The target is glycine cleavage system H protein.

Target sequence: MTEIYFSKDHEWIKVDGDEGTVGITTHAQEQLGDVVFVELPEVDAEFAKGDEVAVVESVKAASEIYAPVSGTIIAVNEVLGEEPGKVNASPEDDGWFFKIKINDKGDLSDLMGEDAYKDLTSD

Starting binder: SEARGYERLREILRAEGMPEDEQMEKLRAFAERAPKRRERRRRQRQRRLERRTGLGPSARRRRRR

Here is the predicted structure of the unmutated complex.
Amino acid sequence: MTEIYFSKDHEWIKVDGDEGTVGITTHAQEQLGDVVFVELPEVDAEFAKGDEVAVVESVKAASEIYAPVSGTIIAVNEVLGEEPGKVNASPEDDGWFFKIKINDKGDLSDLMGEDAYKDLTSD
Amino acid sequence: SEARGYERLREILRAEGMPEDEQMEKLRAFAERAPKRRERRRRQRQRRLERRTGLGPSARRRRRR
């Protein structure tokens, strides 16, 4: 069963076993506006939790995407190089950025579940 | 690619009817981030090399007592 977690920096991670798929939330996508460029990490690159892994650039701003967990990149969503607007159209599904092999699932304990994240982004 | 990103930005700004001087400001800002994008790629490449060889800052810190 896949579990989903959220960071305070508006990343989501869908965890299946030792693998996580990472992207930005619908909230983050709405704040950014139209995405024009995505810079993805290299496969096999290693990151510590909180390291800058990717960048999303929109008509409004450029924002860093941070590693929600320590791990090694095992895949990147190369379609975003050709169709960066996929981030806007499907931020929490087809608009994923990278997949990471999770070093220590204890890193997930600092992240939010869906209800906590809704509380963070509510007004 | 950066070139495609630049053109996409330009297309969106023009379609929104943004005044030309504002379009140029946003396009300039996009282009001016290129050094930061190159440095980011350089850091990632260097970090991969360092983890394979043990020659990075983290490796140097481990050798200090």

All structures and changes in binding described here are predictions, not measurements.

The first candidate combines R51A, A59R and R64A, and predicted affinity is essentially unchanged. Binder position 51 loses its salt bridge to target Glu46, but alanine still rests against that residue. Binder positions 59 and 64 make no lasting contact either way. The starting design remains the current lead.

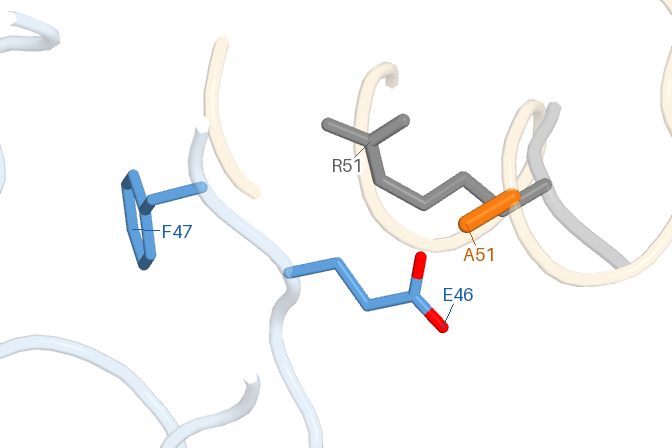
R51A beside target Glu46 and Phe47, with the old side chain gray, the new one orange and target residues blue. Each close-up shows one of several predicted models, with close polar atoms joined by dashes; only those that persist from model to model count as bonds in the text.

I12A, R48A and R51A together are predicted to strengthen binding greatly. Binder Ala48 trades a salt bridge to target Glu42 for a fit against Asp44 and Ala45, and Ala51 again touches target Glu46 without a charge pair. Ala12 withdraws from target Asp34, as does the binder's similarly charged Glu16, while binder Arg52 pairs with target Asp44. Smaller side chains may let the helices settle better, though no substitution can be credited alone. All three carry forward.

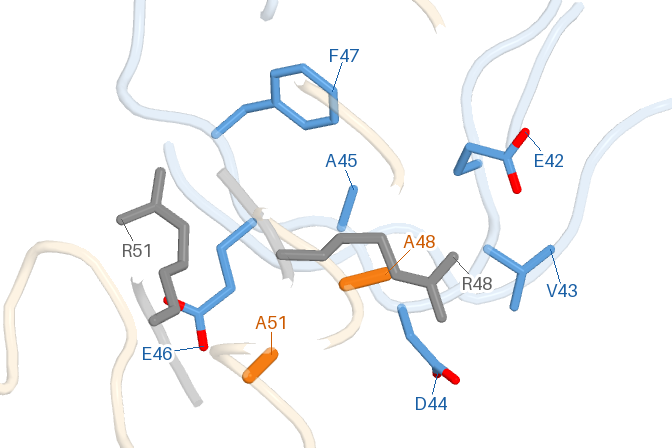
R48A and R51A along the target stretch from Glu42 to Phe47.

With A12V, E16Q and A48R, predicted affinity is lower than the current lead's. Binder Val12 meets target Asp34 and Val59, which Gln16 only grazes. Arg48 recovers its salt bridge to target Glu42 and hydrogen-bonds to the Val43 backbone. These added contacts don't explain the decline, although binder Arg45 does stop resting against target Glu42.

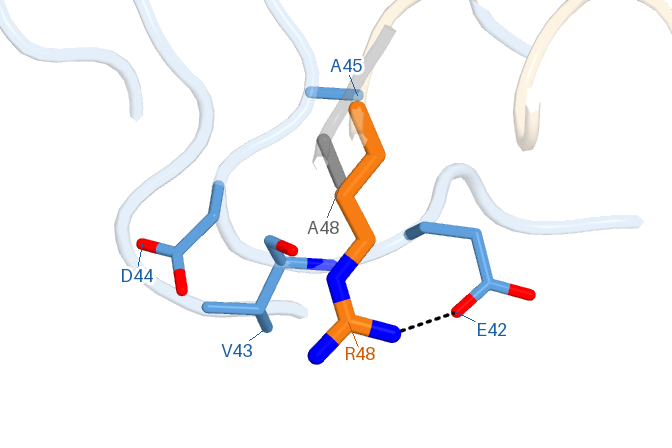
A48R with target Glu42, Val43, Asp44 and Ala45.

A candidate carrying E16P, R45F and R47P is predicted to bind far worse. Binder Arg47 lies against target Ala45 and Phe47, bonds to the Glu46 backbone and pairs with Asp51, and proline does none of this. Phe45 cannot keep the salt bridge to target Glu42, and Pro16 has no stable contact. Both prolines fall within binder helices, which they probably distort.

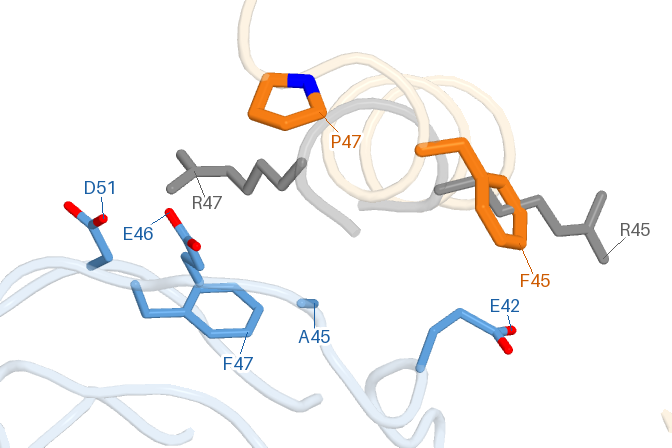
R47P and R45F near target Glu42, Ala45, Glu46, Phe47 and Asp51.

Pairing R8K with A48R makes the modelled interaction much weaker. Binder Lys8 keeps the contacts with target Val36 and Pro84 but lacks arginine's hydrogen bond to the Glu82 backbone, perhaps for want of reach. Arg48 again pairs with target Glu42, while binder Gln44 loses its bond to the target's Val53 backbone. Either substitution could be responsible.

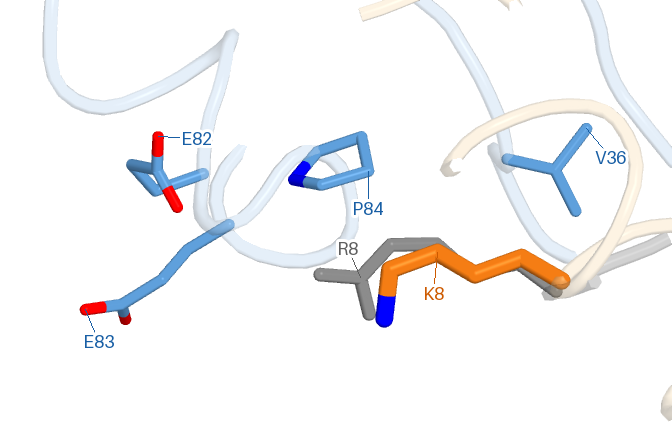
R8K among target Val36, Glu82, Glu83 and Pro84.

G5E plus F30Y is computed to be strongly unfavorable. Binder Glu5 touches target Phe37 but brings a negative charge near Glu39, a likely repulsion. Tyr30 keeps phenylalanine's contact with target Phe37 and loses the one with Glu57. Binder Arg8 also shifts its backbone bond from target Glu82 to Gly81.

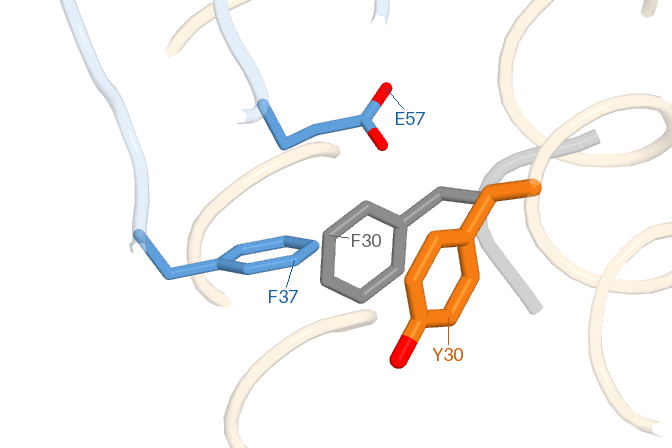
F30Y next to target Phe37 and Glu57.

Q44T, alone in the binder's second helix, is predicted to strengthen binding. Threonine retains the contacts with target Pro41 and Glu42, including the Glu42 backbone hydrogen bond, but gives up glutamine's reach to Phe47 and Val53. The shorter side chain may help its neighbors fit, since binder Arg40 now lies against target Glu39 and binder Ala48 against target Glu42. This candidate becomes the current lead.

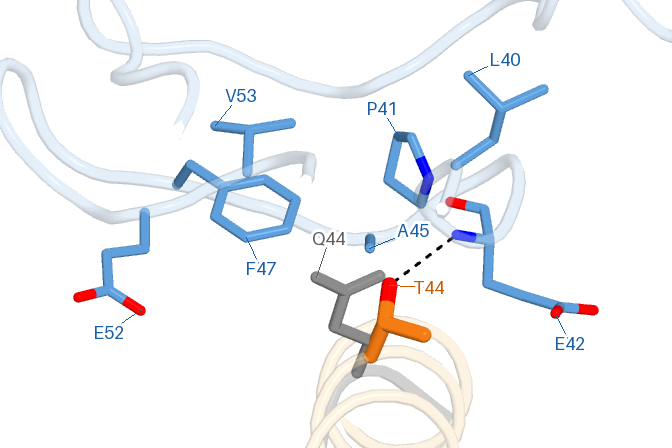
Q44T with target Pro41, Glu42, Phe47 and Val53 among the surrounding residues.

Predicted affinity falls with A12Y, R40N and R45Y. Binder Asn40 hydrogen-bonds to target Glu39, but arginine's salt bridges to Glu39 and Glu64 and its contact with Val55 disappear. Tyr45 only skims target Glu42, while Tyr12 adds bulk against target Asp34 and Val59. Removing positive charge opposite an acidic surface is a plausible cause, though it isn't isolated here.

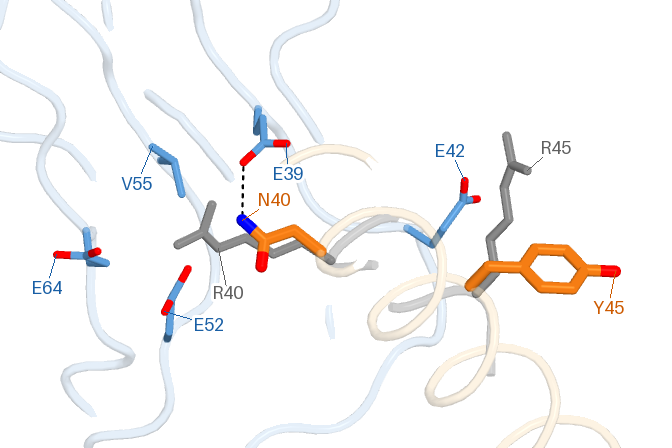
R40N and R45Y facing target Glu39, Glu42, Glu52, Val55 and Glu64.

The candidate with T44R and A51R is predicted to bind much worse. In the current lead, Thr44 sits against target Pro41 and Glu42, and Ala51 against target Glu46. Long arginines might crowd these sites, but the new complex cannot be placed reliably, so there are no contacts to confirm that.

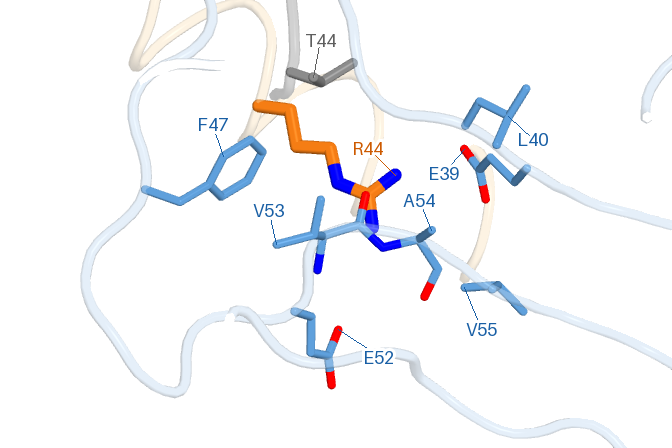
T44R with target residues including Glu39, Phe47, Glu52 and Val53.

A48G by itself is computed to be highly unfavorable. Binder Ala48 nestles against target Glu42, Asp44 and Ala45, whereas glycine hardly reaches the last two, and binder Thr44 loses its backbone bond to target Glu42. The methyl group probably both fills a small space and steadies the helix.

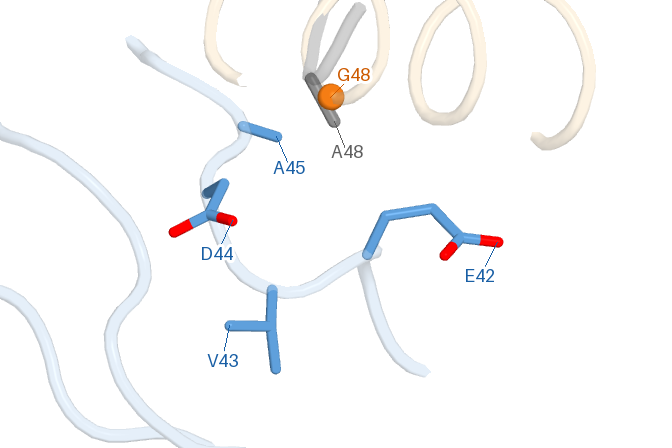
A48G opposite the target segment from Glu42 to Ala45.

The single substitution R40Q is predicted to weaken binding. Glutamine offers a hydrogen bond to target Glu52 in place of salt bridges to Glu39 and Glu64 and contact with Val55. Binder Arg41 and Lys36 pick up those charge pairs, yet apparently do not make up for arginine at this position.

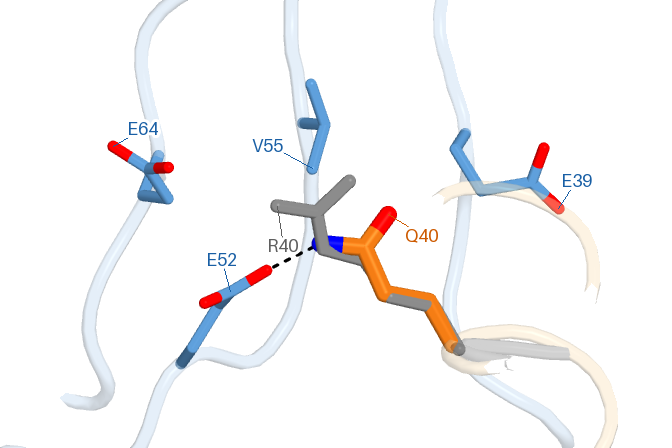
R40Q amid target Glu39, Glu52, Val55 and Glu64.

With R40W and R62H, predicted affinity is far lower. Binder Trp40 spreads over target Glu39 and Glu52 through Val55 but forms no salt bridge. Binder position 62 has no persistent contact before or after, so the likelier problem is a bulky, neutral ring on an acidic patch.

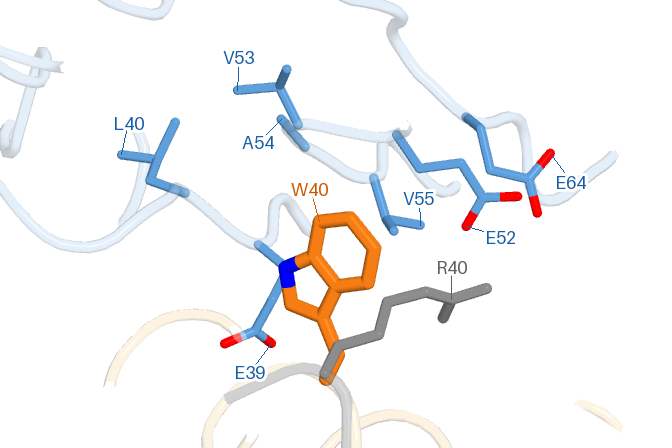
R40W with target Glu39, Leu40, Glu52 through Val55, and Glu64.

Under L13A and G56S, the modelled interaction gets stronger. Ser56, in a binder loop, adds a hydrogen bond to target Glu46 that glycine lacks. Ala13 brushes target Val59, binder Ala12 settles more firmly against that valine, and binder Lys26 bonds to the target's Lys60 backbone. The gain could come from either site, and both substitutions join the current lead.

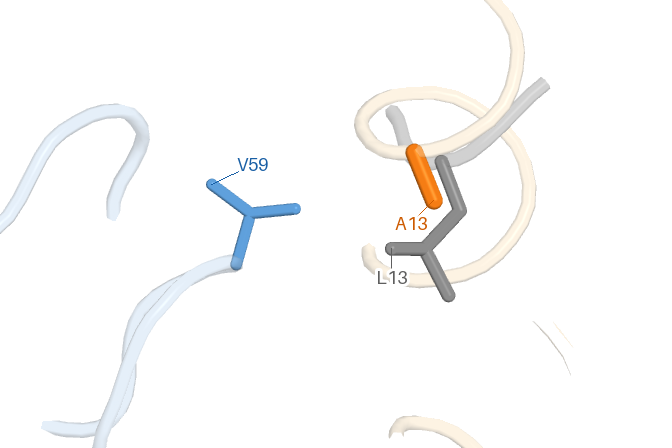
L13A beside target Val59.

Combining R33K, R37K and R47I is predicted to weaken binding sharply. In the current lead, Arg33 and Arg37 both pair with target Glu57, and Arg47 with target Asp51. Lysine keeps the charge with different geometry, while isoleucine removes it. No dependable bound arrangement emerges, so the damage cannot be traced to particular contacts.

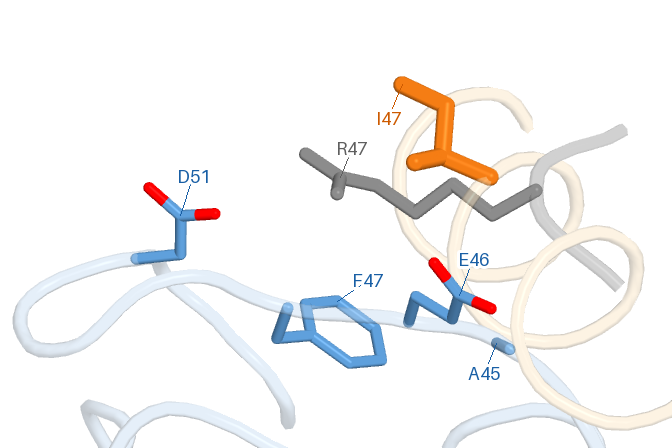
R47I laid onto the earlier design's pose, with target Ala45, Glu46, Phe47 and Asp51.

A12L, A48R and S58G give a much lower predicted affinity. Binder Leu12 extends to target Asp34 and Arg48 pairs with target Glu42, but Gly58 loses serine's hydrogen bond to target Glu46. Binder Arg8 also exchanges its bonds to the target's Val36 and Glu82 backbone for one to Val35. Larger residues at 12 and 48 may unseat the binder, though the glycine could matter too.

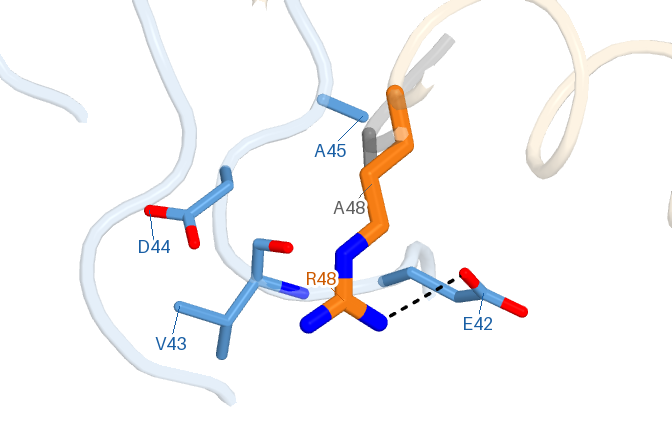
A48R alongside target Glu42, Val43, Asp44 and Ala45.

On its own, R47N is computed to be unfavorable. Asparagine preserves the contact with target Ala45 and the bond to the Glu46 backbone, but reaches neither Phe47 nor Asp51. This suggests that arginine's length and charge contribute beyond the backbone bond, and Arg47 stays.

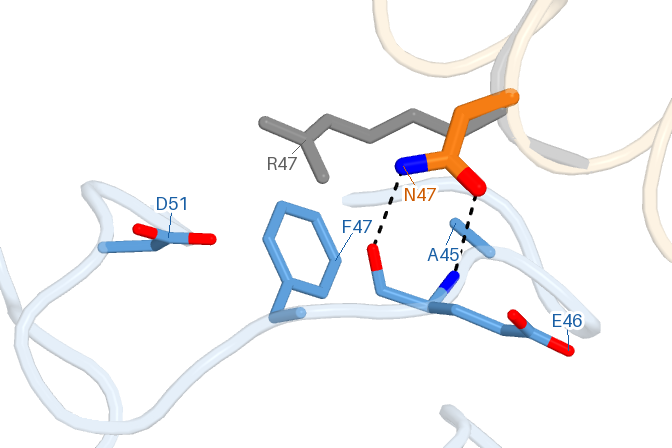
R47N near target Ala45, Glu46, Phe47 and Asp51.

The best design overall carries I12A, L13A, Q44T, R48A, R51A and G56S, and is predicted to bind far better than the starting binder.

Final sequence: SEARGYERLREAARAEGMPEDEQMEKLRAFAERAPKRRERRRRTRQRALEARTGLSPSARRRRRR

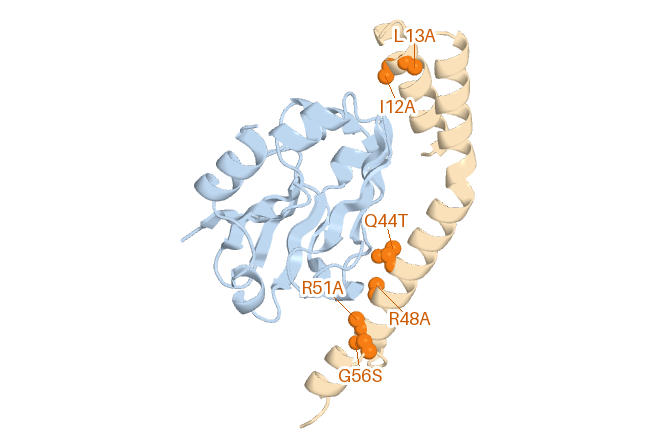
The whole final complex, with the target pale blue, the binder pale orange and the side chains that differ from the start as orange spheres.

The predictions favor a binder that meets this acidic target with well-placed arginines. The clearest cases are Arg40, by target Glu39 and Val55, and Arg47, by target Phe47 and Asp51. Binder Arg8, Arg33 and Arg37 also look worth keeping, although they change only alongside other positions. Binder Leu9 and Phe30 cover the target's hydrophobic Val36, Val59 and Phe37.

Elsewhere, the predictions favor compact binder side chains: alanine at 48, threonine at 44 and, on evidence from combined substitutions, alanines at 12 and 13 and serines at 56 and 58 facing target Glu46. Alanine appears sufficient at 51. They disfavor glycine at 48 and the neutral replacements tried at 40 and 47, as well as candidates with helix prolines, an acid near target Glu39, or larger residues at 12 and 48, even when those add a salt bridge.